# A helical minibinder against a Photobacterium Rap1a immunity protein

The target is a Rap1a immunity protein domain-containing protein from Photobacterium, possibly just one domain of it, and the binder is a 94-residue minibinder. All structures and binding effects here are computed from models, not measured.

Target: MSCVKRLFFITFLSLATPLHAASIQTHLDSINGPDPTVRAVAETYLNGIVDASMYINALLGANNKPRAFCLPSKQPLNRQRLADIIADTYHNAPTDKQDPTLNTGMIAIIGLTNTYPCKGDLQ

Starting design: MGFFATLLKALADDDDDVDLSEAGLEKRDEELTGKVREIYLNTPDDEIIDALEDFVREELPNAKDDEELFQDIVYAIMAAFGKPFQAEKKARAQ

Folding the sequences together gives this model.
């Protein structure tokens, strides 16, 4: 009984979500899709990116290394803002660079650095 | 090793006031995390950012002279602790 259910779920998930390993296509389908449970998983993933990117950025600064991005004063990054940046970064890329298998986390960092450049980066 | 222990170790390359032993860093990490928790639980939501700024100025003084680093640290604290401590605050209000 439970073995048949596990086998069915594993097979079904493998067929339905081969790109769920943080691919941009899976992310966009999830965050824009109709299933609230699937959206919640995508939102949790985005919160993880926010948490990790904020801490790594602070550590880079603390070690006197260039920061990846520089947020404006009094404007903390939140999940929805990050989601918008990811979508914009992907869709504003040239069409031949819109590869649906690209890692969402990579796109997030690229989008953050383009949206929030650090003043020292322009020297 | 926790959020503040790693950060203090990085900041201390420019300041030798901090006990850099693993035990010393862990003790300080627990103290600072507890203070952040108290800020979230006891501060009105619209004042939390300002309270965290005051906390960083007081407890991590080497960061206050670098405006960009200071802001990054405040934002990193909010990212790491905001959701769990806000959830605790809401549960406690019952």
């Amino acid at each position: 009984m439970s073995c048949v259910k596990r086998l069915f779920f594993i097979t079904f998930l493998s067929l339905a979500t081969p790109l769920h390993a943080a691919s941009i296509q899976t992310h966009l389908d999830s965050i824009n899709g109709p299933d609230p449970t699937v959206r919640a998983v995508a939102e949790t993933y985005l919160n993880g990116i926010v948490d990790a990117s904020m801490y790594i950025n602070a550590l880079l600064g603390a070690n006197n290394k260039p920061r990846a991005f520089c947020l404006p004063s009094k404007q903390p990054l939140n999940r929805q803002r990050l989601a918008d940046i990811i979508a914009d970064t992907y869709h504003n890329a040239p069409t031949d660079k819109q590869d649906p298998t690209l890692n969402t986390g990579m796109i997030a960092i690229i989008g953050l650095t383009n949206t929030y450049p650090c003043k020292g980066d322009l020297q | 090793m926790g959020f503040f222990a790693t950060l203090l170790k990085a900041l201390a390359d420019d300041d030798d006031d901090v006990d850099l032993s693993e035990a010393g860093l862990e003790k300080r990490d627990e103290e600072l995390t507890g203070k952040v928790r108290e800020i979230y639980l006891n501060t009105p939501d619209d004042e939390i950012i300002d309270a965290l700024e005051d906390f960083v100025r007081e407890e991590l003084p080497n960061a206050k002279d670098d405006e960009e680093l200071f802001q990054d640290i405040v934002y990193a604290i909010m990212a790491a602790f905001g959701k769990p401590f806000q959830a605790e605050k809401k549960a406690r209000a019952q």

The binder covers a helical stretch of the target, N47 to N63, and the loop that follows. Binder helix 4 runs across both: D72 forms a salt bridge with target R67, and Y75 hydrogen-bonds to the loop's backbone. Helix 1 rests on target Y55, L59 and A62, while D50 and E53 of helix 3 pair with target K74.

## Helix 1 and the surroundings of target R67

We begin with V to E at position 18, a binder loop residue with no stable target contact. Predicted affinity is retained from the starting design. The glutamate finds no partner either, which probably explains the indifference, and we keep valine.

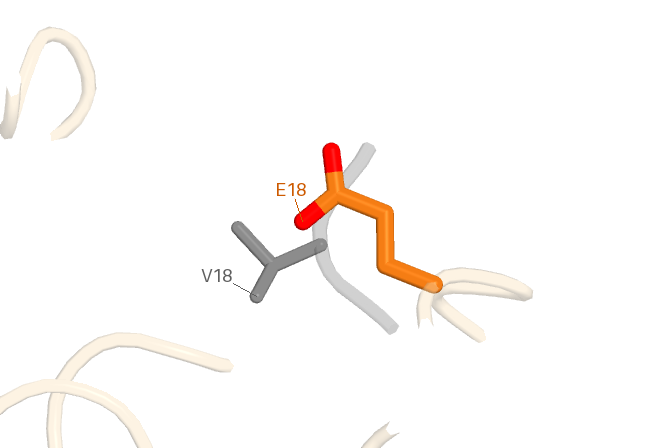
V to E at position 18, with no target residue near enough to draw; close-ups show the old side chain in gray, the new in orange and target residues in blue. Dashes in these pictures mark polar contacts in a single prediction; the text goes by what most predictions agree on, which may be fewer bonds.

F to G at position 3 removes a ring that lies against target Y55, to which this residue's backbone also hydrogen-bonds. Predicted affinity stands about level with the start. The hydrogen bond survives and binder L7 now meets target Y55 and A58, perhaps compensating. The mutation is not kept.

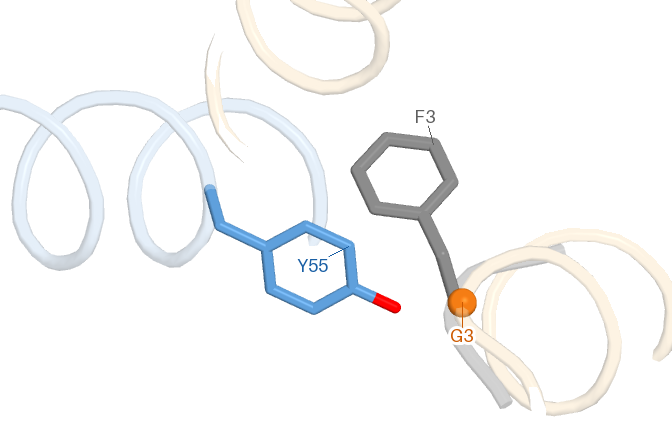
F to G at position 3, beside target Y55.

The next variant pairs T to V at position 6 with L to W at position 69. The threonine touches target Y55 and L59, the leucine G61 and A62. The predicted effect on binding is negative, and the binder cannot be placed reliably. Tryptophan may be too bulky here, but the two mutations cannot be separated.

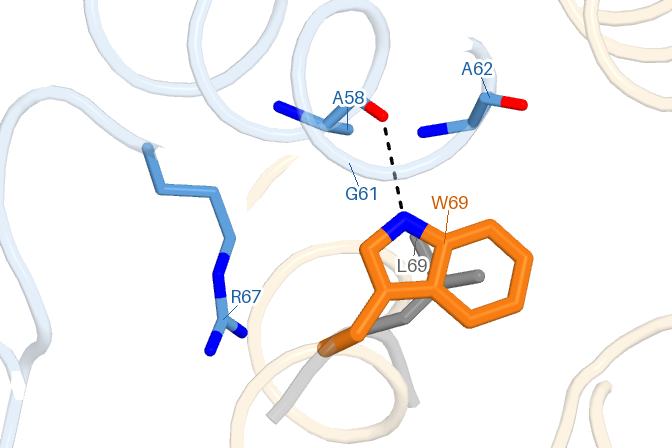
L to W at position 69, with target A58, G61, A62 and R67.

L to K at position 7 comes with D to Q at position 72. The leucine grazes target Y55, L59 and A62; the aspartate touches A58 and pairs with R67. Together they are a predicted loss for binding, with no trustworthy pose. Either adding charge beside a nonpolar patch or removing the salt bridge could be responsible.

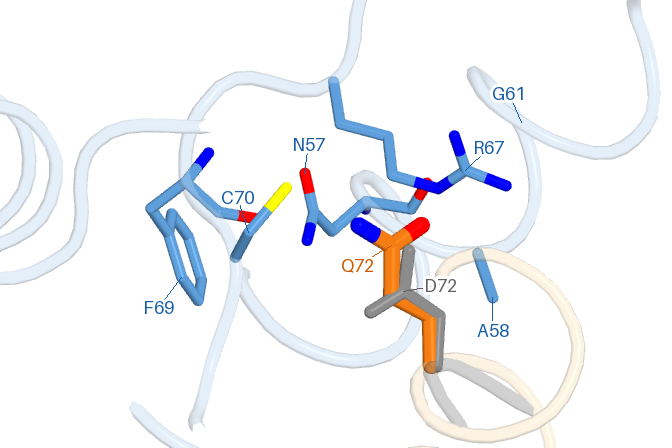
D to Q at position 72, overlaid on the earlier design's pose near target N57, A58 and R67.

F to A at position 3 again takes the ring off target Y55. Computed affinity is essentially retained. As with glycine, the backbone hydrogen bond persists and binder L7 joins in, so the ring looks dispensable. We stay with the starting design.

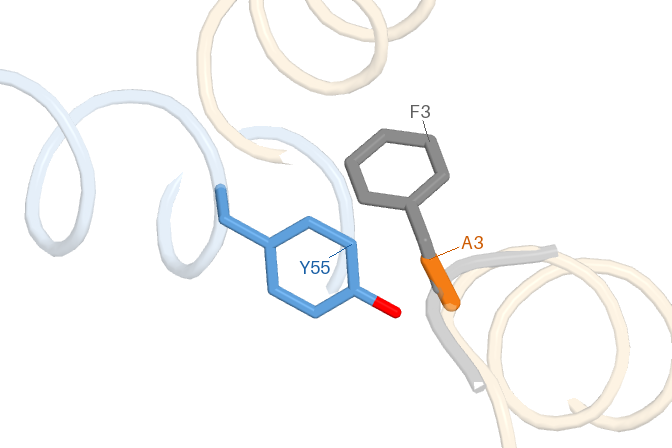
F to A at position 3, beside target Y55.

E to T at position 68 removes one of the binder's salt bridges to target R67. Predicted affinity stands roughly level with the start, although the pose is too uncertain to interpret. This mutation is also left behind.

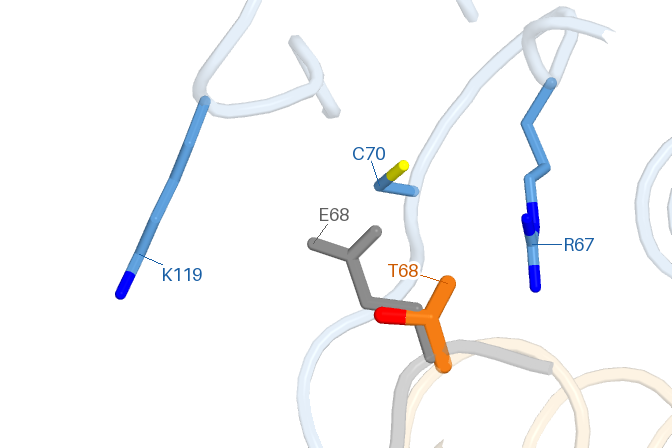
E to T at position 68, with target R67, C70 and K119.

## Helices 3 and 4 along the target loop

Now come I to M at position 49 and F to V at position 70, where neither original residue has a lasting target contact. The predicted effect is strongly positive, and this becomes the best design so far. M49 reaches target K74 and P76, while V70 makes no steady contact. Binder A79 also picks up target V50, and binder E68 loses its salt bridge. Methionine's flexible reach is a plausible explanation, but valine could contribute by changing the binder's internal packing.

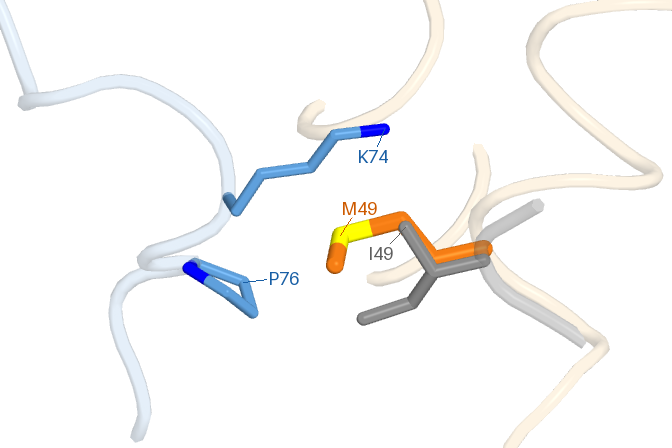
I to M at position 49, with target K74 and P76.

On this new background, D to Q at position 72 alone replaces the aspartate that contacts target A58 and R67. It is a predicted loss for binding. Glutamine keeps A58 and hydrogen-bonds to target N57, and binder E68 regains R67. Apparently none of that replaces a negative charge at 72.

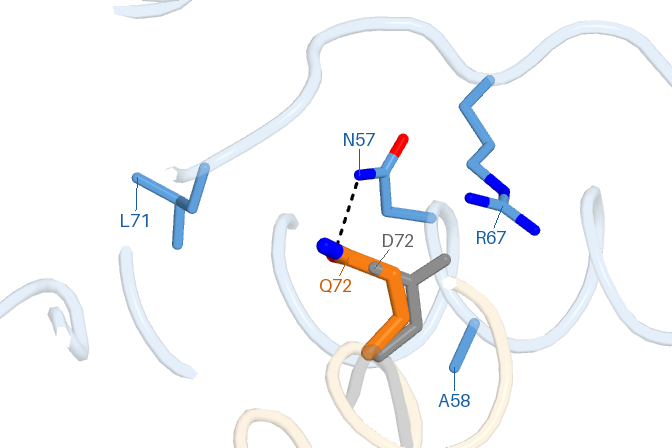
D to Q at position 72, with target N57, A58, R67 and L71.

The next variant combines L to F at position 69, over target G61 and A62, with Y to F at position 75. The tyrosine lies against target L71, Q75 and P76 and hydrogen-bonds to the backbone of P72, K74 and Q75. Predicted affinity falls far below the best design so far. Binder F69 keeps the leucine's partners, and F75 still lies along the loop but loses the hydrogen bonds. I suspect the missing hydroxyl, though neither mutation is tested alone.

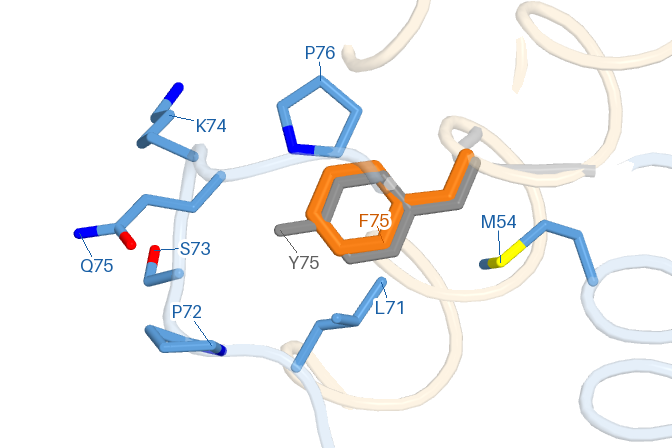
Y to F at position 75, with target M54 and loop residues L71 to P76.

M to F at position 49 and D to L at position 72 alter the contacts with target K74 and P76 and with A58 and R67, respectively. Computed affinity stands far below the best design so far, and no dependable pose emerges. The lost charge is a likely contributor; the phenylalanine's share is unknown.

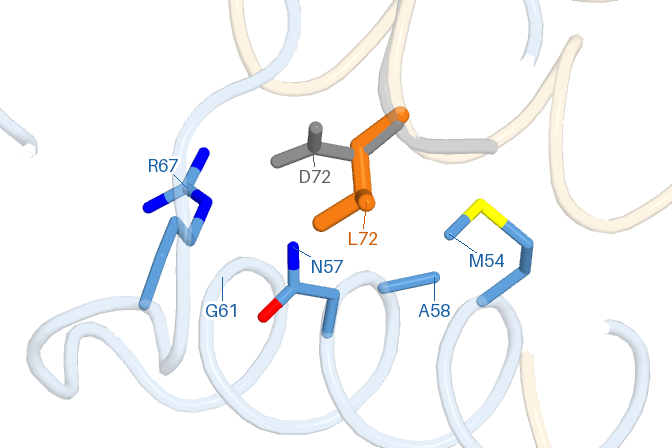
D to L at position 72, overlaid on the earlier design's pose near target N57, A58 and R67.

## The far end of helix 4 and other contact sites

K to R at position 83 changes a residue that, in the best design so far, rests against target N47. The predicted effect is positive, and arginine is carried forward. It touches the same N47, so the contacts do not explain the gain.

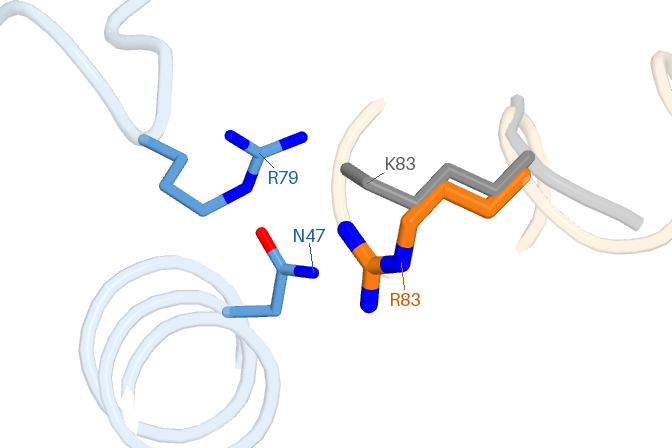
K to R at position 83, with target N47 and R79.

R to L at position 83 then removes the charge from that contact with target N47. The mutation is predicted to be about neutral for binding. Leucine also lies against N47, suggesting that packing matters more here than charge. Arginine stays.

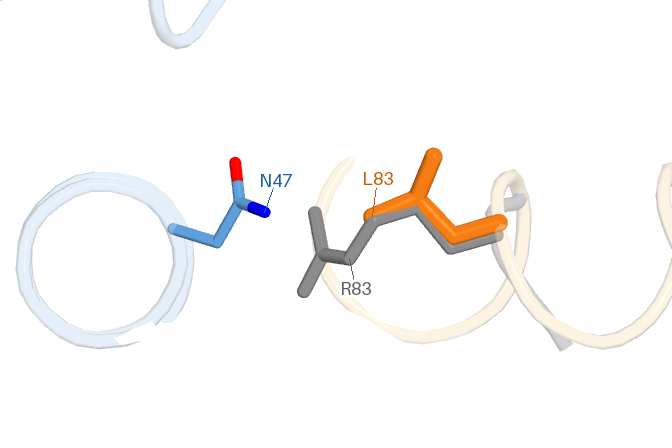
R to L at position 83, beside target N47.

A to Q at position 10 accompanies D to S at position 72. The alanine only brushes target L59, A62 and N63; the aspartate holds A58 and R67. Predicted affinity is diminished relative to the best design so far. Q10 settles against L59 and A62, and S72 keeps A58 and hydrogen-bonds to R67. That bond may be a poor substitute for a salt bridge, though Q10 could share the blame.

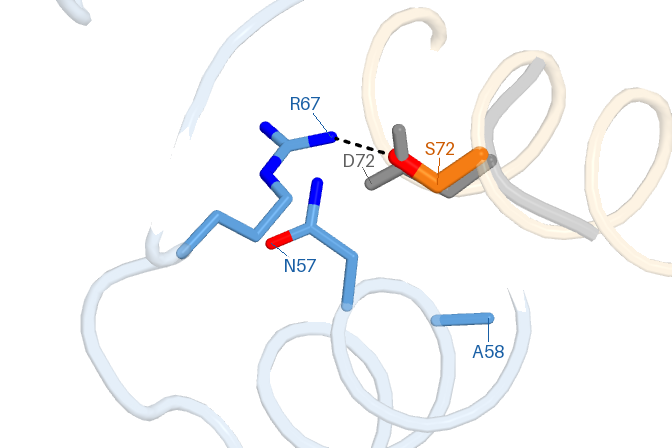
D to S at position 72, with target N57, A58 and R67.

M to S at position 49 shortens the side chain lying on target K74 and P76. Modelled affinity stands below the best design so far. Serine holds neither contact, which supports the idea that methionine's long nonpolar chain is useful here.

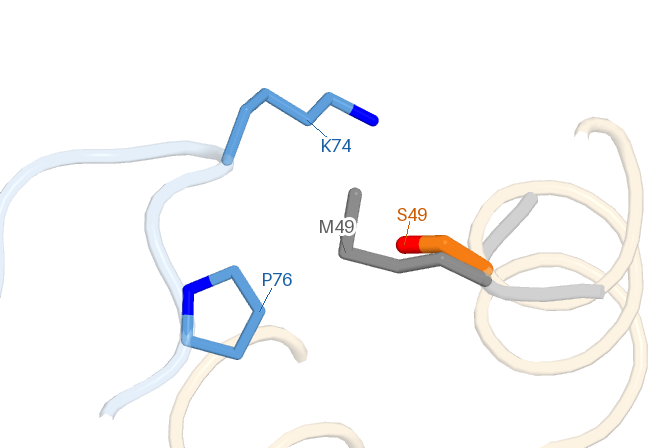
M to S at position 49, with target K74 and P76.

L to I at position 69 and R to Q at position 83 change the residues on target G61 and A62 and on N47, respectively. The predicted effect is negative. Isoleucine keeps only G61, and glutamine scarcely reaches N47. Thinner packing at either site could account for it.

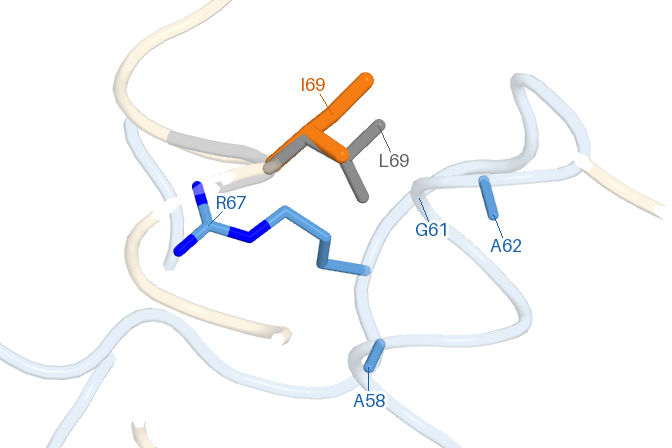
L to I at position 69, with target A58, G61, A62 and R67.

## The middle of helix 4

D to L at position 72, now alone, puts a nonpolar side chain of similar size where aspartate meets target A58 and R67. It is a large predicted loss. Leucine touches target N57, A58 and R67 but cannot pair with the arginine, again pointing to charge.

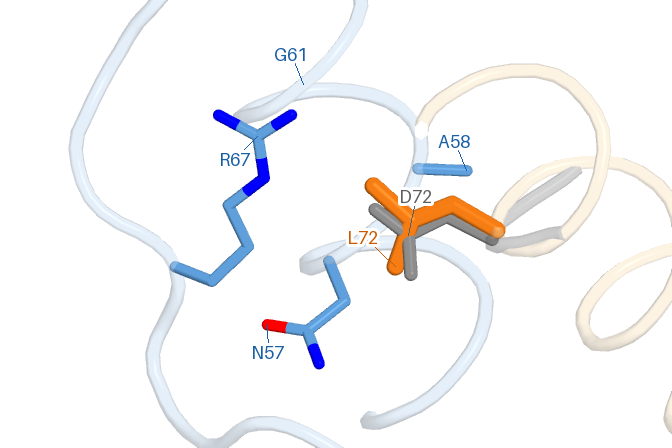
D to L at position 72, with target N57, A58, G61 and R67.

D to W at position 72 replaces the same salt-bridging residue, together with A to N at position 80, where alanine skims target D51. Predicted affinity is greatly diminished. Tryptophan spreads over target M54, N57, A58, R67 and F69 to L71, and the asparagine hydrogen-bonds to the D51 backbone. However, the salt bridge is gone, binder M78 loses target P76, and binder A79 loses target V50. The added bulk may unseat the helix.

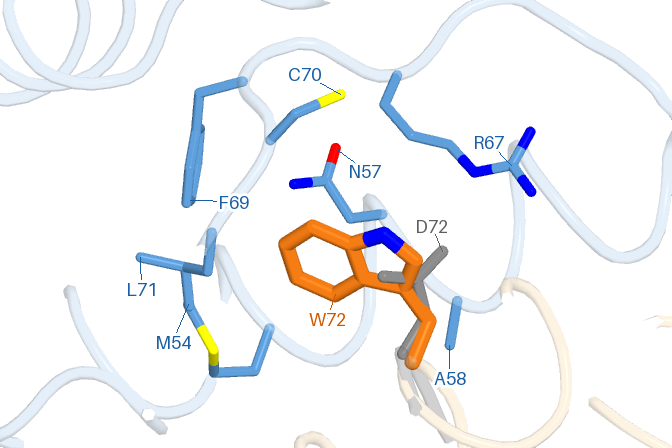
D to W at position 72, with target residues including M54, A58, R67 and L71.

A to F at position 79 enlarges a residue that sits against target V50 and M54. Computed affinity stands far below the best design so far, and the binder has no convincing placement. Most likely there is room for a methyl group here but not a ring.

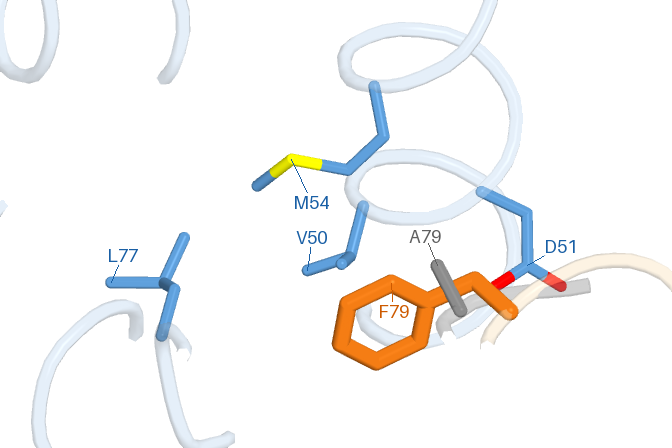
A to F at position 79, with target V50, D51, M54 and L77.

## The binder's loop and helix 2

V to E at position 18 returns, with T to I at position 33 in helix 2. Neither original residue holds a target contact. The predicted effect is positive, and both mutations are kept. The new residues make no steady contact either, but binder L7 now lies against target Y55, A58 and L59, so the benefit may be indirect. E18 alone was neutral on the starting background, which hints at I33 without isolating it.

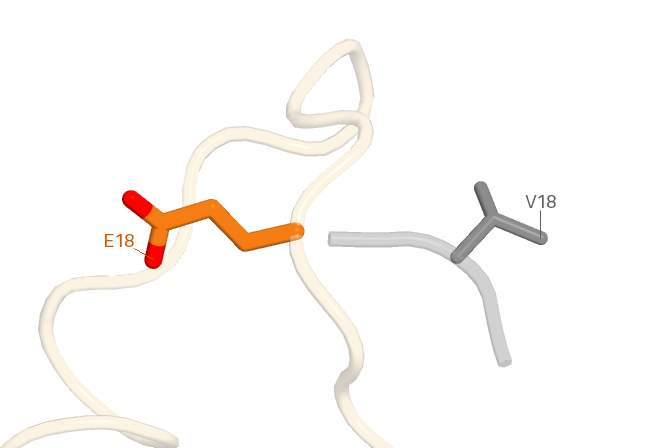
V to E at position 18, with the old binder overlaid on the new pose and no target residue near enough to draw.

## What this target wants

That last variant is the best overall, carrying E18, I33, M49, V70 and R83. It is predicted to bind far better than the start, with a confidently modelled interface.

Final design: MGFFATLLKALADDDDDEDLSEAGLEKRDEELIGKVREIYLNTPDDEIMDALEDFVREELPNAKDDEELVQDIVYAIMAAFGRPFQAEKKARAQ

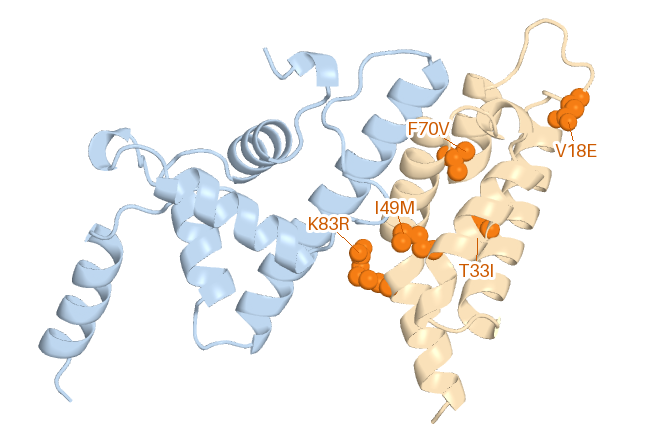
The final complex, with the target pale blue, the binder pale orange and side chains that differ from the start as orange spheres.

The predictions favor a binder anchored by helix 4. Position 72 wants aspartate opposite target R67, since every variant replacing it fares worse, even with added contacts. Position 79 wants a small side chain against target V50 and M54. Tyrosine at 75, hydrogen-bonded to the target loop, and leucine at 69, over target G61 and A62, look worth keeping, although both are changed only in pairs.

Around that core, the models favor methionine's nonpolar reach from position 49 to target K74 and P76. At 83 they favor arginine or leucine against target N47, and in the final model the arginine also pairs with target D51. Binder D50 and E53 still pair with target K74 but remain untested. Helix 1 supplies nonpolar cover for target Y55, L59 and A62, with the ring at position 3 apparently optional.

The changes to avoid, on these predictions, are neutralizing position 72, crowding 79, shortening 49 to serine and, more tentatively, removing the hydroxyl at 75.